The target was a DUF3788 domain-containing protein: MNVDSKKLQLLRTPLPEPTEEVLKEALGNTYGIYCQFLEGLNLEDIRLNWKFYKDGQAWLGKGIYGWTGPRGGRKETTVCWLSIWDGFFKVTVYVPDREKENMMNLPMKENLRKEIAETRKLGEKLRFFPVVFEVYTKETLEDLSKVLSFRKAVR

The starting nanobody, numbered sequentially, was: ELQLVESGGGLVQAGGSLTVSCAASGFTFDTRWQHWSRQAPGKERELVATILKTGSKTYADTVKGRFTISRDNAKNTLYLQMNSLKPEDTAMYYCARLGYRGGGKDYWGQGTQVTVSG

Structure prediction before any mutation:
């Protein structure tokens, strides 16, 4: 199936910030699916923090999961990155290389499994690989949720 | 062709108020957010206010509580009411219509100078 050949990232100026009203206008028909995604984040206790990043010239949402460590201190990890595009939102999950085989055992759709198997790490010193979801329909949320739950458990 | 023309700039004493206007003519796209931006001497252009299609408004932290963006759809005119003006508000003020869907062209006016003395 031939998908649209041009993808345009939105929210590439410091104003407006990505309030509910801004995201509804930016995402249009996809906003309802975004709201379902947010419900999923909330159920997993993943907090979304929006910030404008000058080097990329875009608003990005940082999904943060926090927990209490064995000595009682608070710890947190970034579980995903969110960006807004014309007609979809993108969720990127950076997974440690050591977890690749474990992730391949998740009950996911075959096309995602093949994509992960072919993914190379970001660089020699960064021991992570990206798993990228372009969310146009709610069908994508099932595998996205599984990958987020997996990533949340990584220490 | 959409054209944007700012007016109402001038010299104002610190603590004073001023309203600048932006008249739009030609073809107007409903899918663009409307903005005010400014550029002070030696500085980069800075967005200061945006009004959404719904009428909701957002502001840069540097102007929150002092500036109000508004529009009159019947006159096809965008406004910026500036209160409690400070010398650091001195800048060329531009209106803009920037695309947020479909990758459409961005439109900018030529600007109106606001100078705050004192």
């Amino acid at each position: 199936m031939n998908v649209d050949s041009k993808k345009l990232q939105l929210l590439r100026t410091p104003l407006p910030e990505p309030t509910e009203e801004v995201l509804k206008e930016a995402l249009g028909n996809t906003y309802g699916i975004y709201c379902q995604f947010l419900e999923g984040l909330n159920l997993e206790d993943i907090r979304l923090n929006w910030k404008f990043y000058k080097d990329g010239q875009a608003w990005l949402g940082k999904g943060i999961y926090g927990w209490t460590g064995p000595r009682g201190g608070r710890k947190e990890t970034t579980v995903c990155w969110l960006s807004i595009w014309d007609g979809f939102f993108k969720v990127t999950v950076y997974v440690p290389d050591r977890e690749k085989e474990n992730m391949m055992n998740l009950p996911m759709k075959e096309n995602l499994r093949k994509e992960i198997a072919e993914t190379r790490k970001l660089g020699e010193k960064l021991r992570f690989f990206p798993v990228v979801f372009e969310v146009y329909t709610k069908e994508t949320l099932e595998d996205l949720s599984k990958v987020l739950s997996f990533r949340k458990a990584v220490r | 062709e959409l054209q944007l023309v700012e007016s109402g700039g001038g010299l104002v004493q610190a603590g004073g108020s001023l309203t600048v206007s932006c008249a739009a003519s030609g073809f107007t796209f409903d899918t663009r957010w409307q903005h005010w931006s400014r550029q002070a001497p030696g500085k980069e252009r800075e967005l200061v206010a945006t009004i959404l299609k719904t009428g909701s408004k957002t502001y840069a932290d540097t102007v929150k509580g002092r500036f109000t963006i508004s529009r009159d759809n019947a006159k096809n005119t965008l406004y910026l009411q500036m209160n409690s003006l400070k010398p650091e508000d001195t800048a060329m003020y531009y209106c803009a219509r920037l695309g947020y869907r479909g990758g459409g062209k961005d439109y900018w006016g030529q600007g109106t100078q606001v100078t705050v003395s004192g």

Every structure and binding outcome here came from prediction, and nothing was measured.

## Trial 1: Positions 50 and 52

The binder received valine in place of Thr50 and tyrosine in place of Leu52. Both original CDR2 residues rested against target Pro16, and Leu52 also met the target helix at Glu21, Val22 and Glu25. Computed binding went down sharply, and no reliable pose emerged. Tyrosine may have been too bulky, though valine could have contributed.

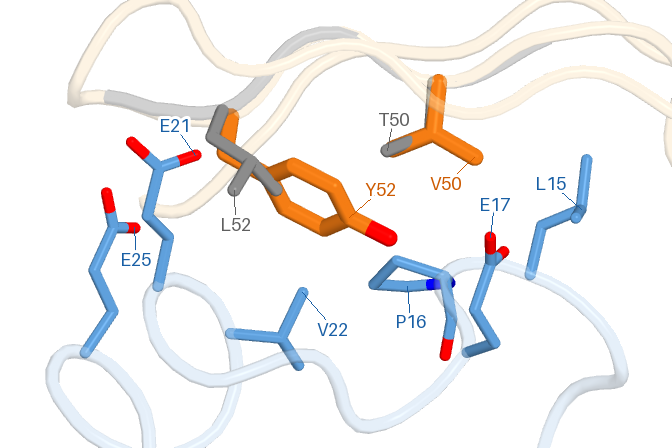
Tyrosine and valine (orange) in place of Leu52 and Thr50 (gray), overlaid on the parent pose near target Pro16 and Val22 (blue). These views use one predicted model apiece and draw its polar contacts as dashes; only those that persist from model to model count as bonds in the text.

## Trial 2: Positions 50 and 103

Methionine went in place of Thr50, beside target Pro16, and tyrosine in place of CDR3's Gly103, which grazed target Leu8. The pair was computed to be strongly unfavorable. The binder's placement became uncertain, perhaps because these sites lacked room.

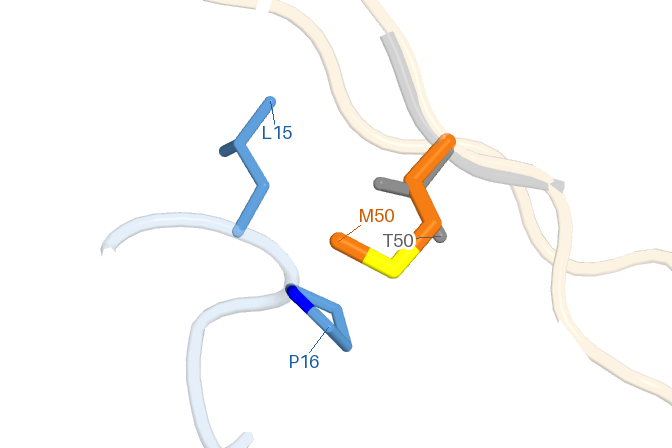
Methionine in place of Thr50, overlaid on the parent pose near target Leu15 and Pro16.

## Trial 3: Positions 99 and 100

CDR3 took threonine in place of Gly99, which had no lasting target contact, and histidine in place of Tyr100, which brushed target Leu10. Computed binding went up, and this became the parent sequence. His100 lay against target Glu25, while binder Arg101 gained a hydrogen bond to the backbone of target Ala26. Thr99 made no stable contact but may have steadied the loop, being less flexible than glycine.

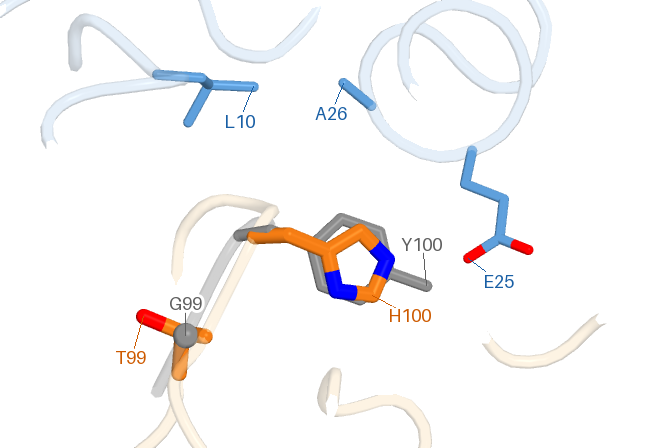
Histidine and threonine in place of Tyr100 and Gly99, with target Leu10, Glu25 and Ala26.

## Trial 4: Positions 33 and 58

Phenylalanine stood in place of CDR1's Trp33, and asparagine in place of CDR2's Thr58. Both old residues touched target Pro16; Trp33 also covered target Leu11, Val22 and Glu25, hydrogen-bonding to the last. This was a much poorer predicted binder, without a dependable pose. Phenylalanine is smaller and lacks tryptophan's hydrogen-bond donor, making it the likelier cause.

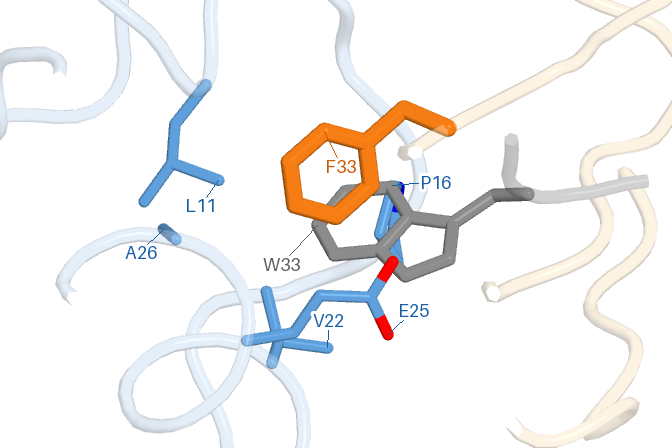
Phenylalanine in place of Trp33, with target Leu11, Pro16, Val22 and Glu25.

## Trial 5: Positions 52, 58 and 100

The changes were phenylalanine in place of Leu52 and valine in place of both Thr58 and His100. On the target, Leu52 had touched Pro16, Glu21 and Val22, Thr58 had met Pro16, and His100 had met Glu25. The predicted effect was strongly negative. The complex was unresolved, possibly because the ring crowded the target helix.

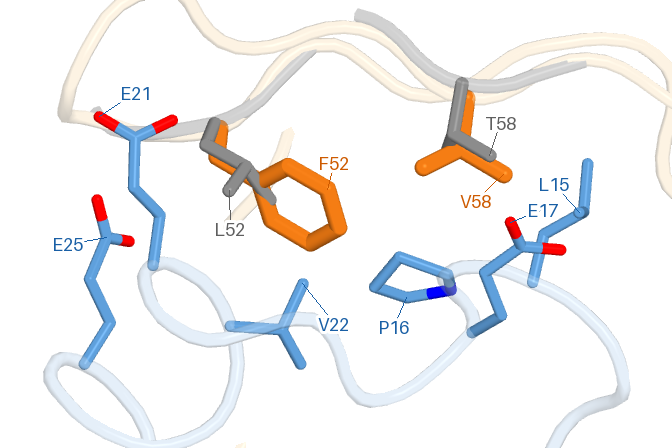
Phenylalanine and valine in place of Leu52 and Thr58, overlaid on the parent pose near target Pro16 and Val22.

## Trial 6: Positions 54, 100 and 101

This trial put arginine in place of Thr54, tyrosine in place of His100 and lysine in place of Arg101. Thr54's backbone and His100 had contacted target Glu25, while Arg101 bonded to target Ala26 and formed a salt bridge with target Asp86. The combination was predicted to boost binding and was carried forward.

Lys101 kept both bonds, and Tyr100 lay against target Glu25 and Ala26. Arg54 retained the backbone hydrogen bond but approached the like-charged target Lys24, and binder Ser56 traded its hydrogen bond to target Glu21 for packing. Tyrosine's broader contact may have helped, though no change was tested alone.

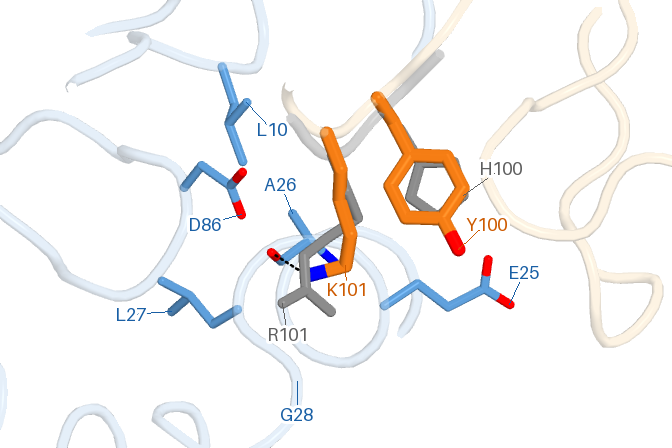
Lysine and tyrosine in place of Arg101 and His100, with target Glu25, Ala26 and Asp86.

## Trial 7: Positions 52 and 56

Tyrosine was tried in place of Leu52, with isoleucine in place of Ser56. Both old residues touched target Glu21, and Leu52 also reached target Val22 and Glu25. Computed binding went far down, leaving no credible pose. An aromatic ring at position 52 again seemed a poor fit.

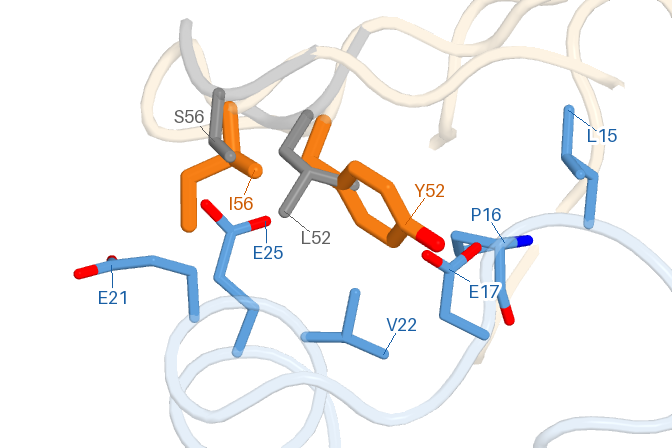
Tyrosine and isoleucine in place of Leu52 and Ser56, overlaid on the parent pose near target Glu21 and Val22.

## Trial 8: Positions 53 and 58

Tyrosine went in place of Lys53, whose backbone hydrogen-bonded to target Glu25, and isoleucine in place of Thr58, beside target Pro16. The changes were predicted to diminish binding greatly. No clear pose remained; losing a positive charge near the glutamate was one possible reason.

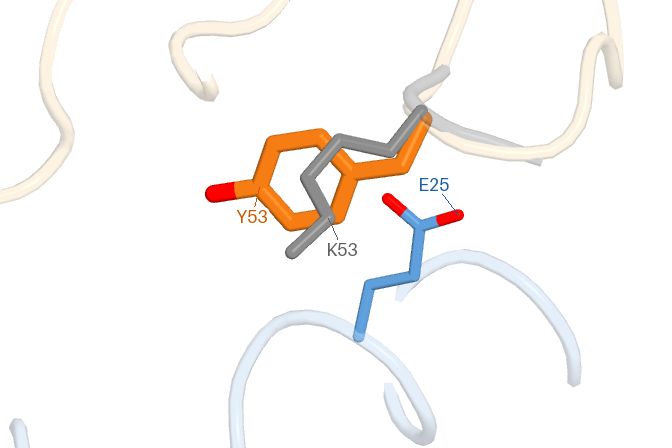
Tyrosine in place of Lys53, overlaid on the parent pose near target Glu25.

## Trial 9: Positions 59, 102 and 103

The binder took phenylalanine in place of Tyr59, alanine in place of Gly102 and serine in place of Gly103. Gly102's backbone had hydrogen-bonded to target Asp86, while Tyr59 and Gly103 skimmed target Leu15 and Leu8, respectively. The set was computed to be highly unfavorable, with uncertain placement. CDR3 may have needed backbone shapes that glycine adopts most easily.

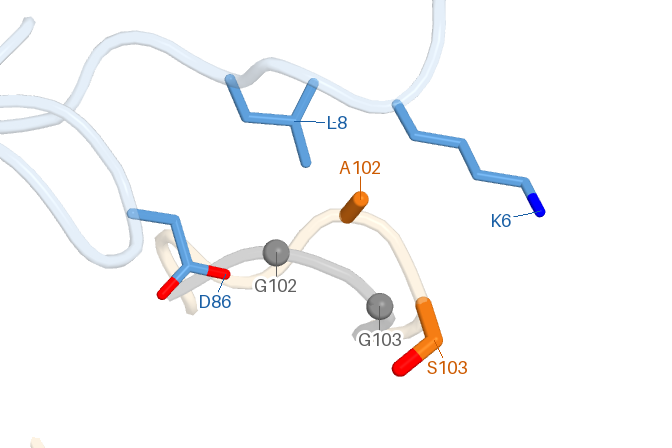
Alanine and serine in place of Gly102 and Gly103, overlaid on the parent pose near target Leu8 and Asp86.

## Trial 10: Positions 50, 53 and 58

CDR2 received tryptophan in place of Thr50, tyrosine in place of Lys53 and arginine in place of Thr58. The threonines had rested on target Pro16, and the lysine's backbone bonded to target Glu25. A far poorer predicted binder resulted, lacking a trustworthy pose. Two large side chains plausibly overcrowded the proline.

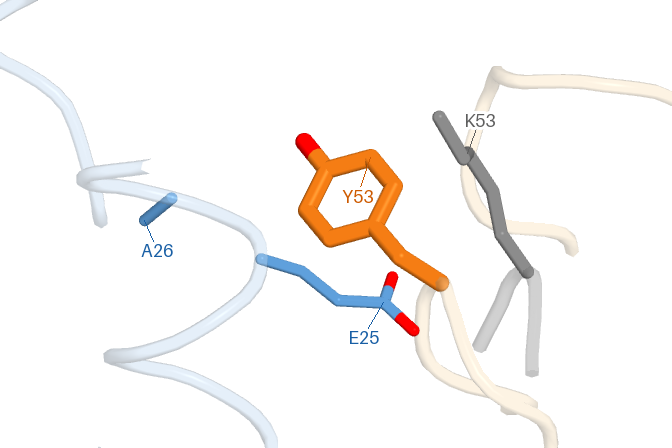
Tyrosine in place of Lys53, overlaid on the parent pose near target Glu25 and Ala26.

## Trial 11: Positions 34 and 58

Methionine stood in place of Gln34, which had no persistent target contact, and asparagine in place of Thr58, beside target Pro16. The predicted effect was positive, and both changes entered the parent sequence.

Asn58 kept the proline contact and hydrogen-bonded to the backbone of target Glu17. Binder Leu98 and Lys101 gained packing against target Thr13 and Leu10, respectively. Binder Tyr100 exchanged packing for a hydrogen bond to target Glu25's backbone, and binder Arg54 no longer neighbored target Lys24. The new bonds may have helped, as may an indirect effect of Met34. Asparagine's acceptance here also pointed to Trp33's loss as the problem in trial 4.

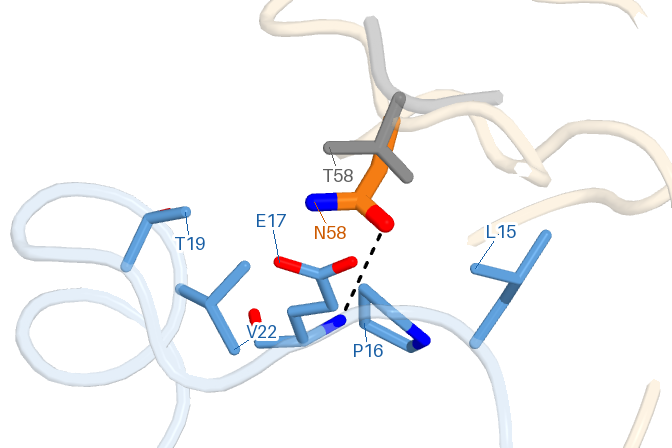
Asparagine in place of Thr58, with target Pro16 and Glu17.

## Trial 12: Positions 50 and 59

Leucine went in place of Thr50, against target Pro16, and tryptophan in place of Tyr59, which grazed target Leu15. Computed binding went down steeply. The pose was unreliable, again suggesting little room at position 50.

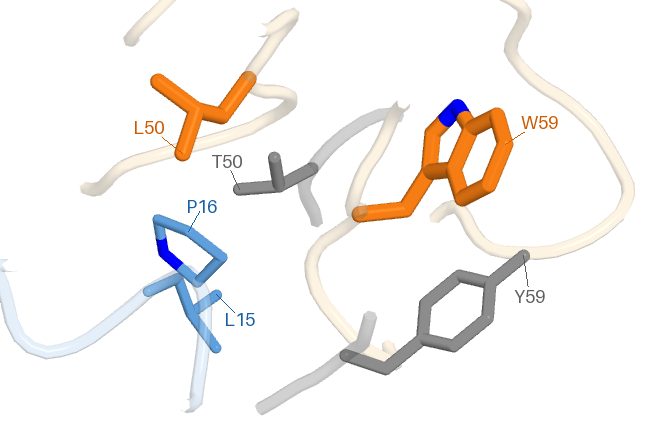
Leucine and tryptophan in place of Thr50 and Tyr59, with target Leu15 and Pro16.

## Trial 13: Positions 52 and 54

This variant had phenylalanine in place of Leu52, which spanned target Pro16 and the helix, and tyrosine in place of Arg54, whose backbone bonded to target Glu25. The predicted effect was severely negative. Like every variant with a ring at position 52, it lacked a convincing pose, consistent with crowding.

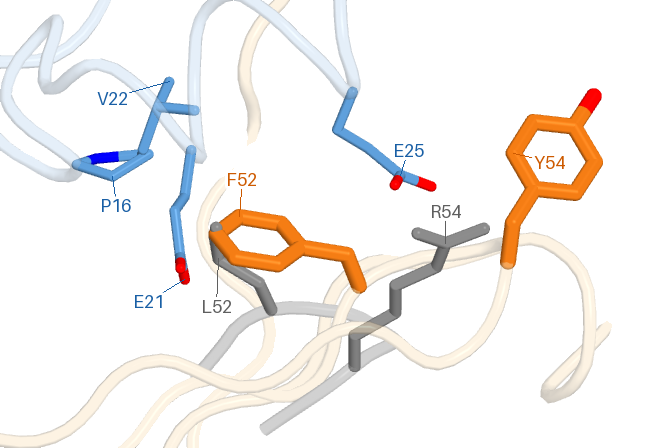
Phenylalanine and tyrosine in place of Leu52 and Arg54, with target Pro16, Val22 and Glu25.

## Trial 14: Positions 58, 101 and 106

The changes were threonine in place of Asn58, arginine in place of Lys101 and glutamate in place of Asp106. Asn58 had engaged target Pro16 and Glu17, Lys101 had met target Leu10, Ala26 and Asp86, and Asp106 had no regular partner. Together they were predicted to diminish binding.

Arg101 formed a salt bridge with target Asp86, and Glu106 brushed target Thr13. However, the hydrogen bonds to the target backbone at Glu17 and Ala26 disappeared, which probably outweighed the gains.

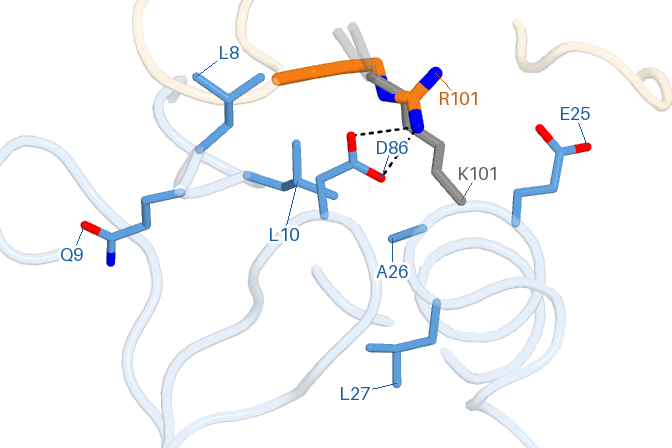
Arginine in place of Lys101, with target Leu10, Ala26 and Asp86.

## Trial 15: Positions 53 and 59

Glutamate stood in place of Lys53, which lay against target Glu25, and arginine in place of Tyr59, which skimmed target Leu15. The pair was computed to be very unfavorable. Arg59 still skimmed the leucine and Glu53 kept a backbone bond to target Glu25, but binder Trp33 lost its hold on target Val22 and Glu25. Repulsion between the glutamates was a likely cause.

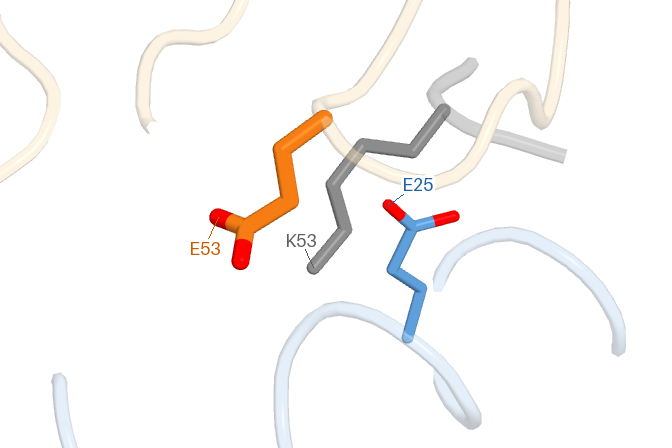
Glutamate in place of Lys53, with target Glu25.

## Trial 16: Positions 102 and 103

CDR3 took glutamate in place of Gly102, whose backbone bonded to target Asp86, and arginine in place of Gly103, which brushed target Leu8. This was a poorer predicted binder. Glu102 lost the bond, perhaps repelled by the aspartate. Arg103 only grazed target Lys6 and Leu8, and binder Leu98 left target Thr13.

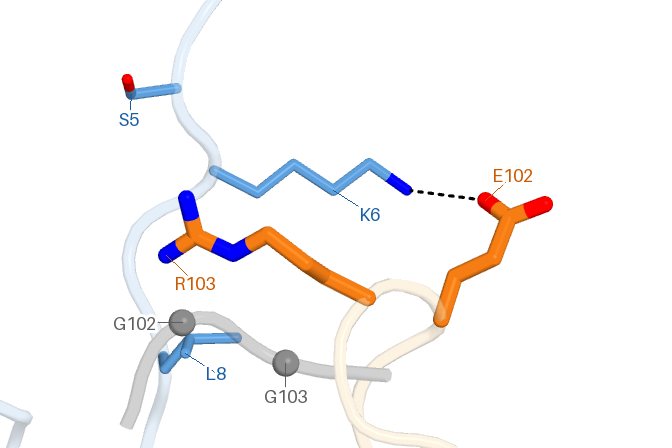
Glutamate and arginine in place of Gly102 and Gly103, with the parent overlaid on the new pose near target Lys6 and Leu8.

## Trial 17: Positions 33 and 103

Isoleucine went in place of Trp33, which covered target Leu11, Pro16, Val22 and Glu25, and glutamine in place of Gly103, near target Leu8. Computed binding went down heavily, and placement was uncertain. Isoleucine probably could not make up for tryptophan's broad ring and hydrogen bond.

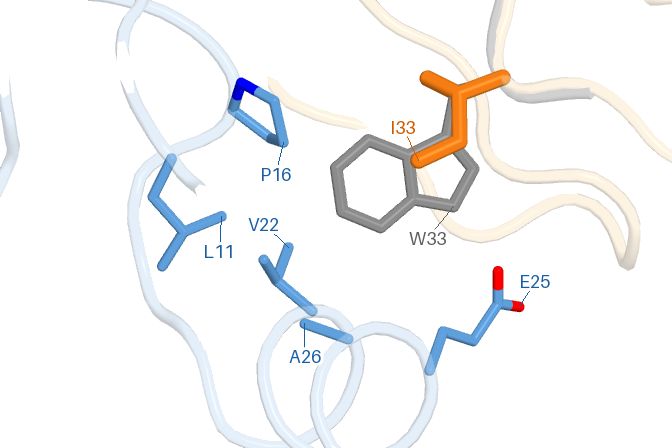
Isoleucine in place of Trp33, overlaid on the parent pose near target Leu11, Pro16 and Glu25.

## What the predictions favored

The best design came from trial 11 and was a far better predicted binder than the start: ELQLVESGGGLVQAGGSLTVSCAASGFTFDTRWMHWSRQAPGKERELVATILKRGSKNYADTVKGRFTISRDNAKNTLYLQMNSLKPEDTAMYYCARLTYKGGGKDYWGQGTQVTVSG

It differed from the start by Met34, Arg54, Asn58, Thr99 and Lys101.

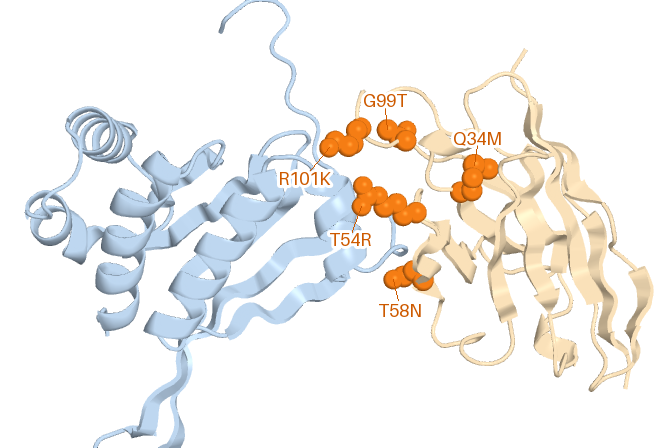
The final complex, with the target pale blue, the binder pale orange and side chains differing from the start as orange spheres.

Because changes came in groups, preferences at single positions remained inferences. Around target Pro16 and the adjoining helix, the predictions favored a binder with tryptophan at 33 for packing and hydrogen bonding, a small threonine at 50, an aliphatic leucine at 52 and asparagine at 58 to reach the target backbone. Framework Leu47, never varied, covered target Thr13 and Leu15. Near target Glu25 and Asp86, the predictions favored lysines at binder positions 53 and 101, with tyrosine at 100 and flexible glycines at 102 and 103. They disfavored smaller side chains at 33, bulk at 50, aromatic rings at 52 and negative charge at 53 or 102.